Biochemist: The target is an anti-sigma factor antagonist from Bacteroidota, possibly one domain of it, and the binder is a nanobody.

Target: MLVIDKNNPGYVVASFPQDKQRLNVVVSDEFKKQLYKLIDDGASVVIVDFTHVDFIDSSGFGAIVATFNHARNHQVTFKLCCIASSVMNLIKITKLDQVLQIYPSLDEAIQSIS

Starting nanobody: QVQLVESGGGLVQAGGSLRLSCAASGINDDIIVLGWYRQAPGKERELVAGIFVENDVTYYADSVKGRFTISRDNAKNTVYLQMNSLKPEDTAVYYCAAIDGGDEAYSYWGQGTQVTVSS

Where is the site?

Structural biologist: On a mostly helical face, spanning target residues S58 to R72 and S86 to V99. Numbering is sequential along each chain, not an antibody scheme. All structures and binding effects here are model predictions, and experiments might disagree.

Biochemist: Mutations are always in the nanobody, and the residues they touch are the target's. The starting design is our baseline. In CDR2, F52 rests on F61, G62 and V65; in CDR3, A105 rests on I93. Is F52→Y + A105→T bad news for binding?

Structural biologist: Yes, very bad news in the prediction. No reliable docked arrangement emerges. A hydroxyl may suit the nonpolar patch under position 52 poorly, but the threonine could also be responsible.

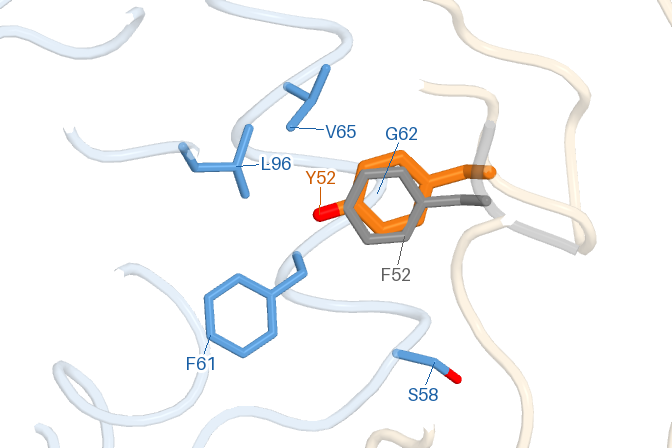
F52→Y near target F61, G62 and V65, with the old side chain gray, the new one orange and target residues blue. Throughout, dashed lines are the polar contacts of just the one model drawn; the text goes by what most predictions agree on, which may be fewer bonds.

Biochemist: F52→N + Y106→W changes the same phenylalanine and a CDR3 tyrosine that grazes I93. Tighter or looser than the baseline?

Structural biologist: Far looser, as modelled, with no trustworthy placement. Asparagine probably offers that greasy patch little, though its effect is not isolated.

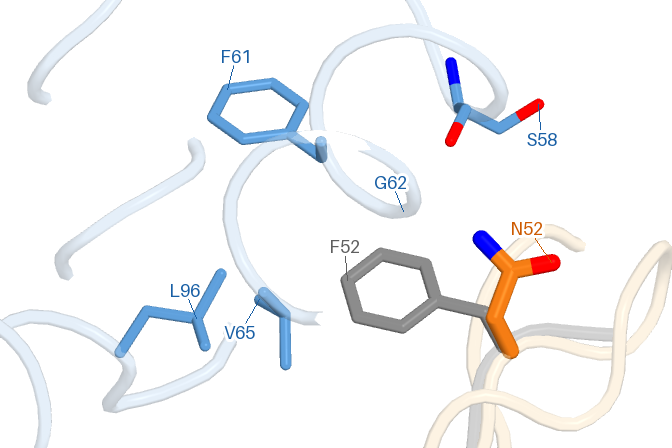
F52→N, laid onto the earlier design's pose, near target F61, G62 and V65.

Biochemist: In CDR3, I99 lies against T94 and D100 skims L90. Does I99→Y + D100→W make the nanobody less sticky?

Structural biologist: Yes, it is predicted to be less sticky. Y99 contacts I93 and T94 and hydrogen-bonds to the I93 backbone, while W100 finds no lasting partner. Binder I32 leaves L90, binder S107 leaves I93, and binder Y59 loses its bond to the T94 backbone, so the added bulk may unsettle the fit.

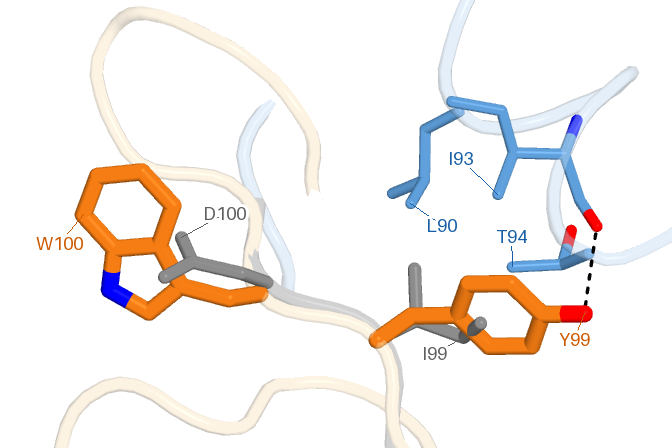
I99→Y + D100→W near target L90, I93 and T94.

Biochemist: In CDR2, the backbone of binder T58 bonds to N69, while binder Y59 lies on V65 and L96 and bonds to the T94 backbone. Is T58→Y + Y59→P stronger, weaker or unchanged?

Structural biologist: Much weaker, by prediction, and the complex cannot be placed with confidence. Proline removes both ring and hydroxyl, and may distort the neighbouring backbone.

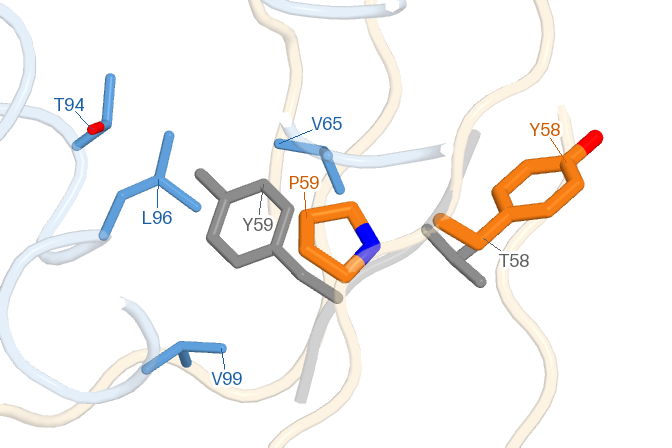
T58→Y + Y59→P near target V65, T94, L96 and V99.

Biochemist: V33 in CDR1 and I99 both press on T94. Would swapping the baseline for V33→P + I99→S improve our hit?

Structural biologist: No, it is a large computed setback, with no dependable binding geometry. The pair plausibly strips nonpolar cover from T94, and proline could also bend CDR1.

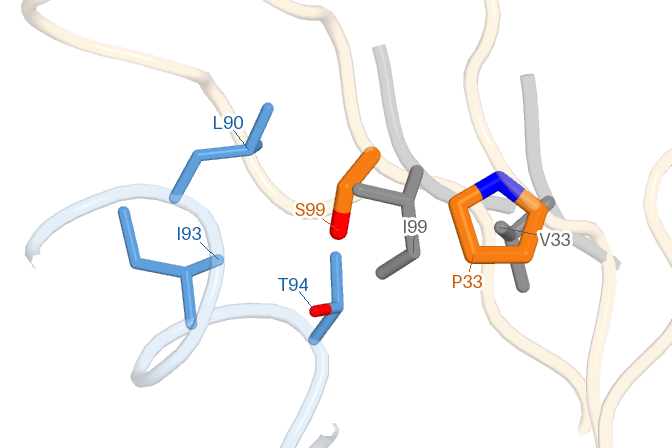
V33→P + I99→S near target L90, I93 and T94.

Biochemist: I32 in CDR1 contacts S58 and L90, and Y59 has its ring on V65 and L96. Is binding impaired by I32→L + Y59→W?

Structural biologist: Yes, predicted binding is impaired. L32 keeps only S58, although binder Y37 now leans on T94. W59 still covers V65 and L96 but lacks the bond to the T94 backbone, which suggests the tyrosine hydroxyl matters.

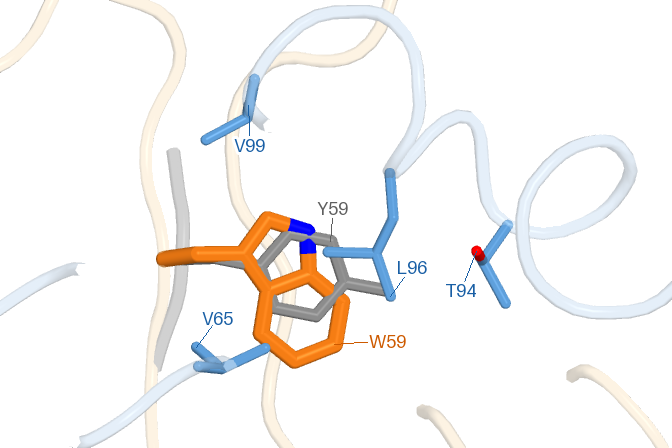
Y59→W near target V65, T94, L96 and V99.

Biochemist: E54 in CDR2 hydrogen-bonds to S58 and S59, and A105 sits on I93. Is E54→Y + A105→W bad news?

Structural biologist: Yes, the predicted loss is large. Y54 lies on V25 and S59 without those bonds, and W105 reaches S86, N89 and L90 instead of I93. Both rings find surface, so the contacts do not fully explain the drop.

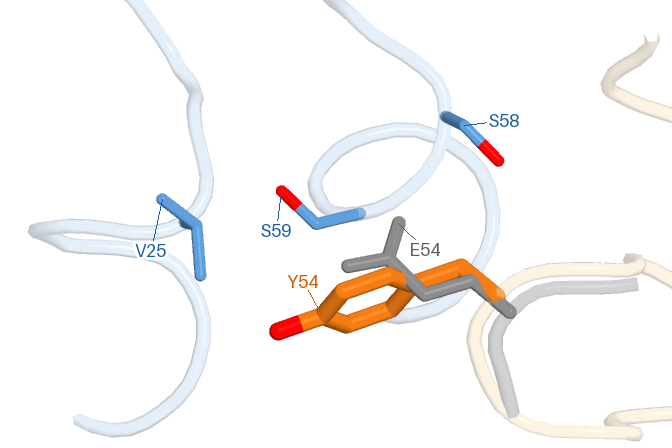
E54→Y near target V25, S58 and S59.

Biochemist: V33 touches T94, and V57 in CDR2 touches V65 and A66. Does V33→T + V57→R bind more tightly or more loosely?

Structural biologist: Much more loosely, in the model, which settles on no convincing complex. Both mutations put polar groups where valines made nonpolar contact, and arginine may also be too long there.

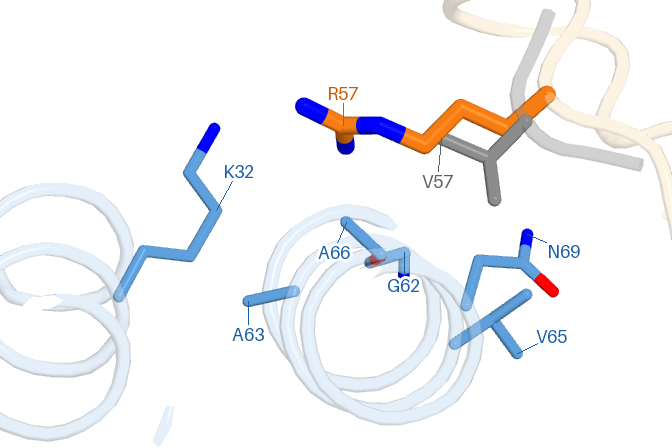
V57→R near target G62, V65, A66 and N69.

Biochemist: Y59→D + G101→L replaces the tyrosine bonded to the T94 backbone and a CDR3 glycine that brushes L90. Less sticky?

Structural biologist: Yes, far less sticky by prediction, and the docking is uncertain. Aspartate would bring charge to V65 and L96, a likely penalty, and losing glycine may strain the loop.

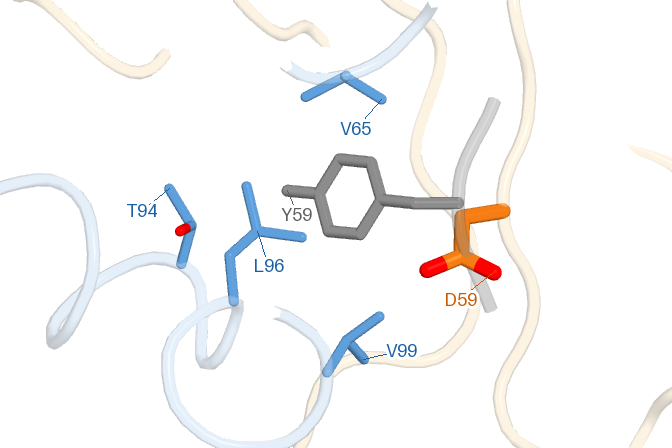
Y59→D near target V65, T94, L96 and V99.

Biochemist: E54→R + A105→Q changes the glutamate bonded to S58 and S59 and the alanine on I93. Stronger, weaker or no change?

Structural biologist: Stronger, as predicted, so this becomes the baseline. R54 only grazes V25, S58 and S59, and binder S107 eases off I93, but Q105 hydrogen-bonds to N89 and lies on L90. Glutamine's length and amide seem to suit that mixed surface, though the credit cannot be divided. The glutamate's bonds appear dispensable.

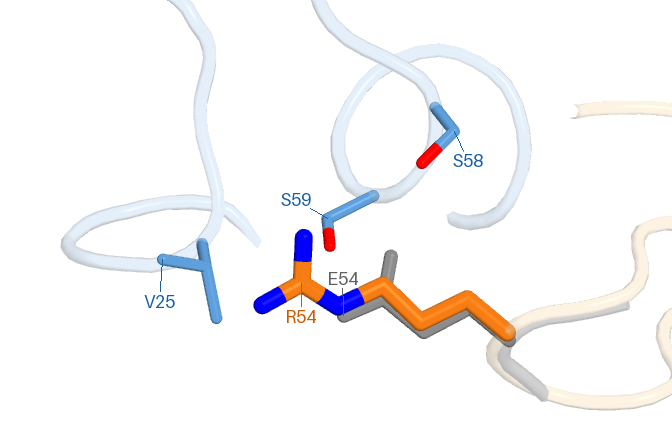
E54→R near target V25, S58 and S59.

Biochemist: F52 still covers F61, G62 and V65, while R54 has only those light contacts. Would F52→A + R54→T improve on the new baseline?

Structural biologist: No, it is a lateral move in the prediction, and the baseline stays. A52 keeps only F61, and binder Q105 loses its N89 bond. In exchange, T54 bonds to S58, binder N55 bonds to the G62 backbone, and binder I32 and V33 reach T94 and F61 respectively. These gains may offset the missing ring.

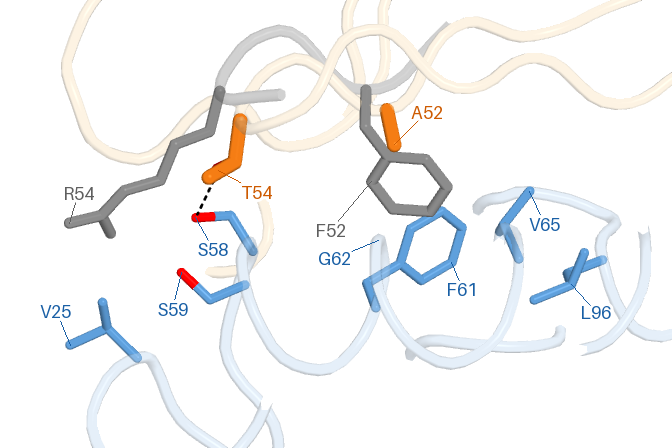
F52→A + R54→T near target S58, S59, F61, G62 and V65.

Biochemist: In CDR2, N55 skims S59, G62 and A63, and V57 sits on G62, V65 and A66. Does N55→T + V57→F impair binding?

Structural biologist: Yes, severely, as computed. T55 makes only glancing contact, and F57 keeps G62 and A66 but loses V65. The helix surface beside that glycine and alanine may fit a compact valine better than a ring.

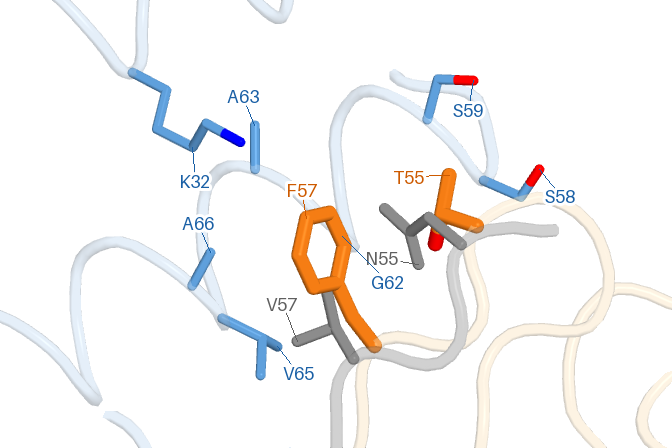
N55→T + V57→F near target S59, G62, V65 and A66.

Biochemist: F52→Y + Q105→L alters the ring over F61, G62 and V65 and the glutamine on N89 and L90. Bad news?

Structural biologist: Yes, a large predicted loss. Y52 keeps the same neighbours, while L105 touches N89, L90 and I93 without a hydrogen bond. Binder S107 returns to I93, and binder V33 leaves T94. Both variants with Y52 fare very poorly, which hints at an unwelcome hydroxyl, though both also change position 105.

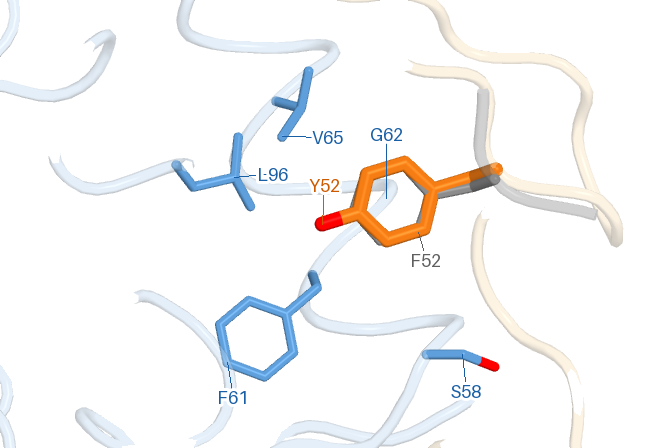
F52→Y near target F61, G62 and V65.

Biochemist: F52→I + Y106→K replaces that same ring and the tyrosine grazing I93. Tighter or looser?

Structural biologist: Tighter, according to the model, and both mutations enter the baseline. I52 rests on G62 and V65, and K106 has no persistent partner. Binder R54 now leans on S58, and binder N55 settles on G62 and bonds to its backbone. That bond also appears with A52, so a smaller nonpolar residue may let CDR2 approach the helix. The lysine's share is unknown.

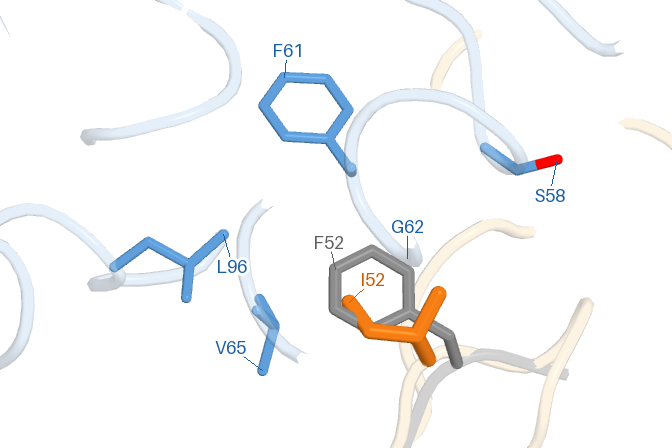
F52→I near target F61, G62 and V65.

Biochemist: I32 now contacts S58, L90 and T94, and S107 in CDR3 brushes I93. Is I32→L + S107→A less sticky?

Structural biologist: No, it is predicted to be stickier and becomes the baseline. L32 keeps S58 and L90 and trades T94 for F61, while binder Y37 picks up T94. A107 still only brushes I93. Leucine's shape may suit the space by F61. It fares worse alongside W59, so either the tryptophan is at fault there or the setting matters.

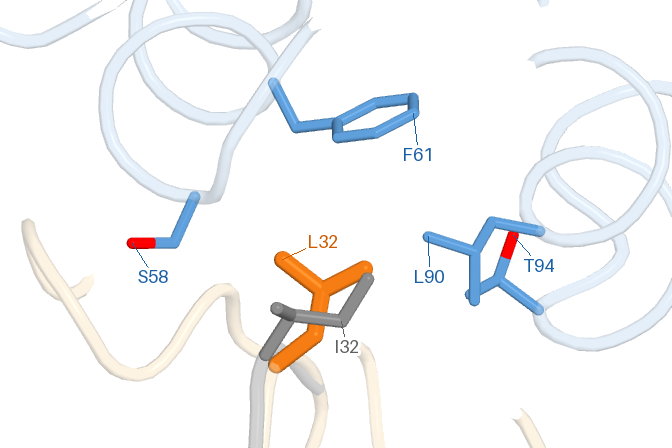
I32→L near target S58, F61, L90 and T94.

Biochemist: With L32 on S58, F61 and L90, and A107 just reaching I93, is L32→F + A107→K stronger, weaker or unchanged?

Structural biologist: Weaker, in the prediction, despite new contacts. F32 adds T94 as binder Y37 loses its packing there. K107 lies on I93 and bonds to its backbone, but comes close to target K95. Charge repulsion or crowding by the ring could outweigh the gains.

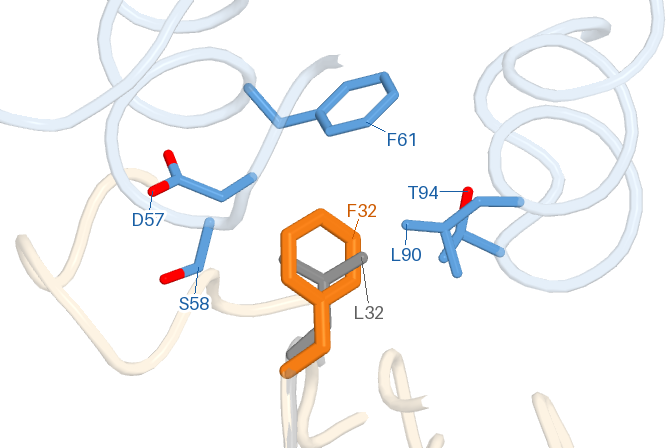
L32→F near target S58, F61, L90 and T94.

Biochemist: L32→H + I99→A changes that leucine and the isoleucine now on I93 and T94. An improvement?

Structural biologist: No, a modelled setback. H32 keeps S58 and L90 but exchanges F61 for D57. A99 hardly reaches L90, I93 or T94, and binder Q105 comes off L90. Thinner hydrophobic packing is the likely cost.

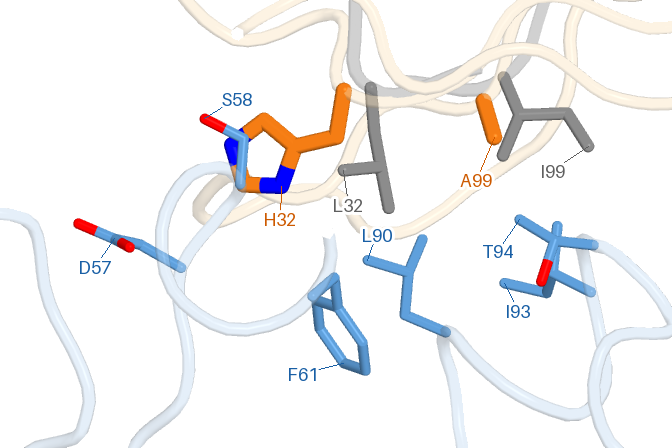
L32→H + I99→A near target D57, F61, L90, I93 and T94.

Biochemist: I52 rests on G62 and V65, and R54 leans on S58 and now bonds to S59. Is binding impaired by I52→Q + R54→K?

Structural biologist: Yes, as computed. Q52 shifts to F61, K54 only skims S58, and binder N55 loses its hold on G62. Binder V33 moves from T94 to F61. A new salt bridge between binder D62 and target R72 seems not to repay the loosening of CDR2.

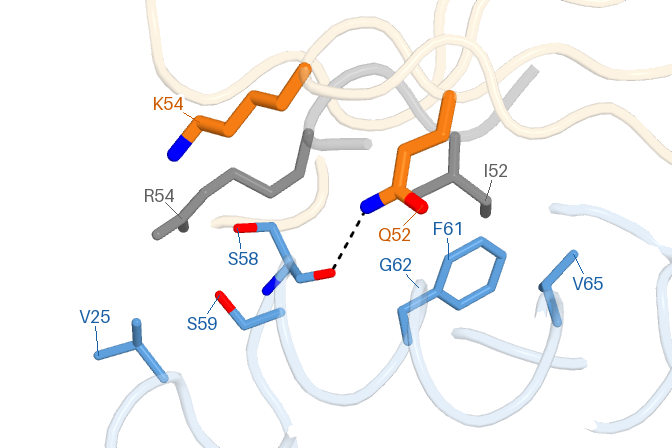
I52→Q + R54→K near target S58, S59, F61, G62 and V65.

Biochemist: D100 grazes L90, while Q105 lies on L90 and bonds to N89. Is D100→L + Q105→L bad news?

Structural biologist: Yes, predicted binding falls. L100 still only grazes L90. L105 touches N89 and L90 but cannot make the hydrogen bond, and binder A107 settles on I93. Both variants with L105 lose ground, consistent with a useful amide, although the A52 variant holds level without that bond.

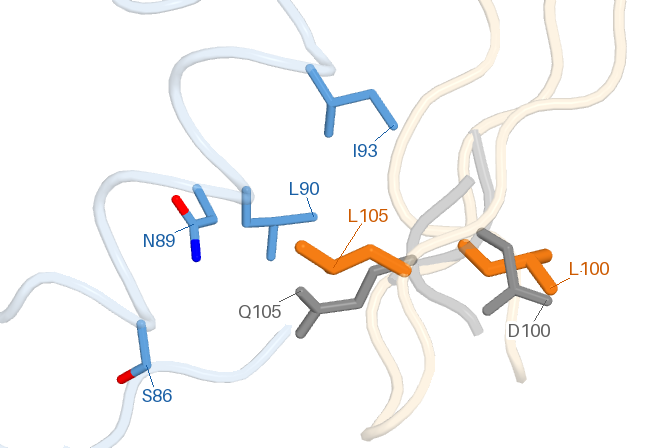
D100→L + Q105→L near target N89, L90 and I93.

Biochemist: Which design comes out best overall?

Structural biologist: The baseline carrying I32→L + F52→I + E54→R + A105→Q + Y106→K + S107→A. It is predicted to bind far better than the start, with a confidently modelled interface.

Final nanobody: QVQLVESGGGLVQAGGSLRLSCAASGINDDILVLGWYRQAPGKERELVAGIIVRNDVTYYADSVKGRFTISRDNAKNTVYLQMNSLKPEDTAVYYCAAIDGGDEQKAYWGQGTQVTVSS

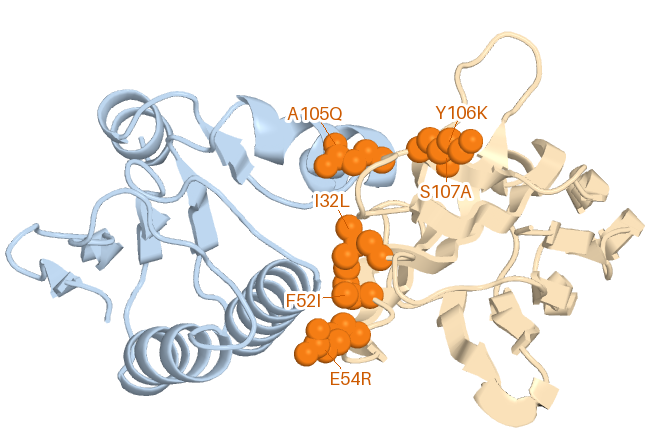
The final complex, with the target pale blue, the binder pale orange and side chains that differ from the start as orange spheres.

Biochemist: What does this target want from a binder?

Structural biologist: The mutations come in pairs, so individual preferences are inferences. The predictions favor aliphatic side chains of moderate size: binder L32 against target F61 and L90, binder I52 and V57 along target G62 and V65, and binder V33 and I99 on target T94. They favor keeping binder Y59, with its ring on target V65, L96 and V99 and its bond to the T94 backbone. The unmutated framework contributes too, with binder Y37 and L47 around target K95.

Polar groups are favored where they find partners: binder R54 at target S59, binder N55 at the target G62 backbone, binder Q105 at target N89, and the binder T58 backbone at target N69.

The predictions argue against polar side chains at binder position 52, bulk at 57, proline at 33 or 59, shrinking 99, and added positive charge beside target K95. Large aromatics that merely add contact do not pay in these models.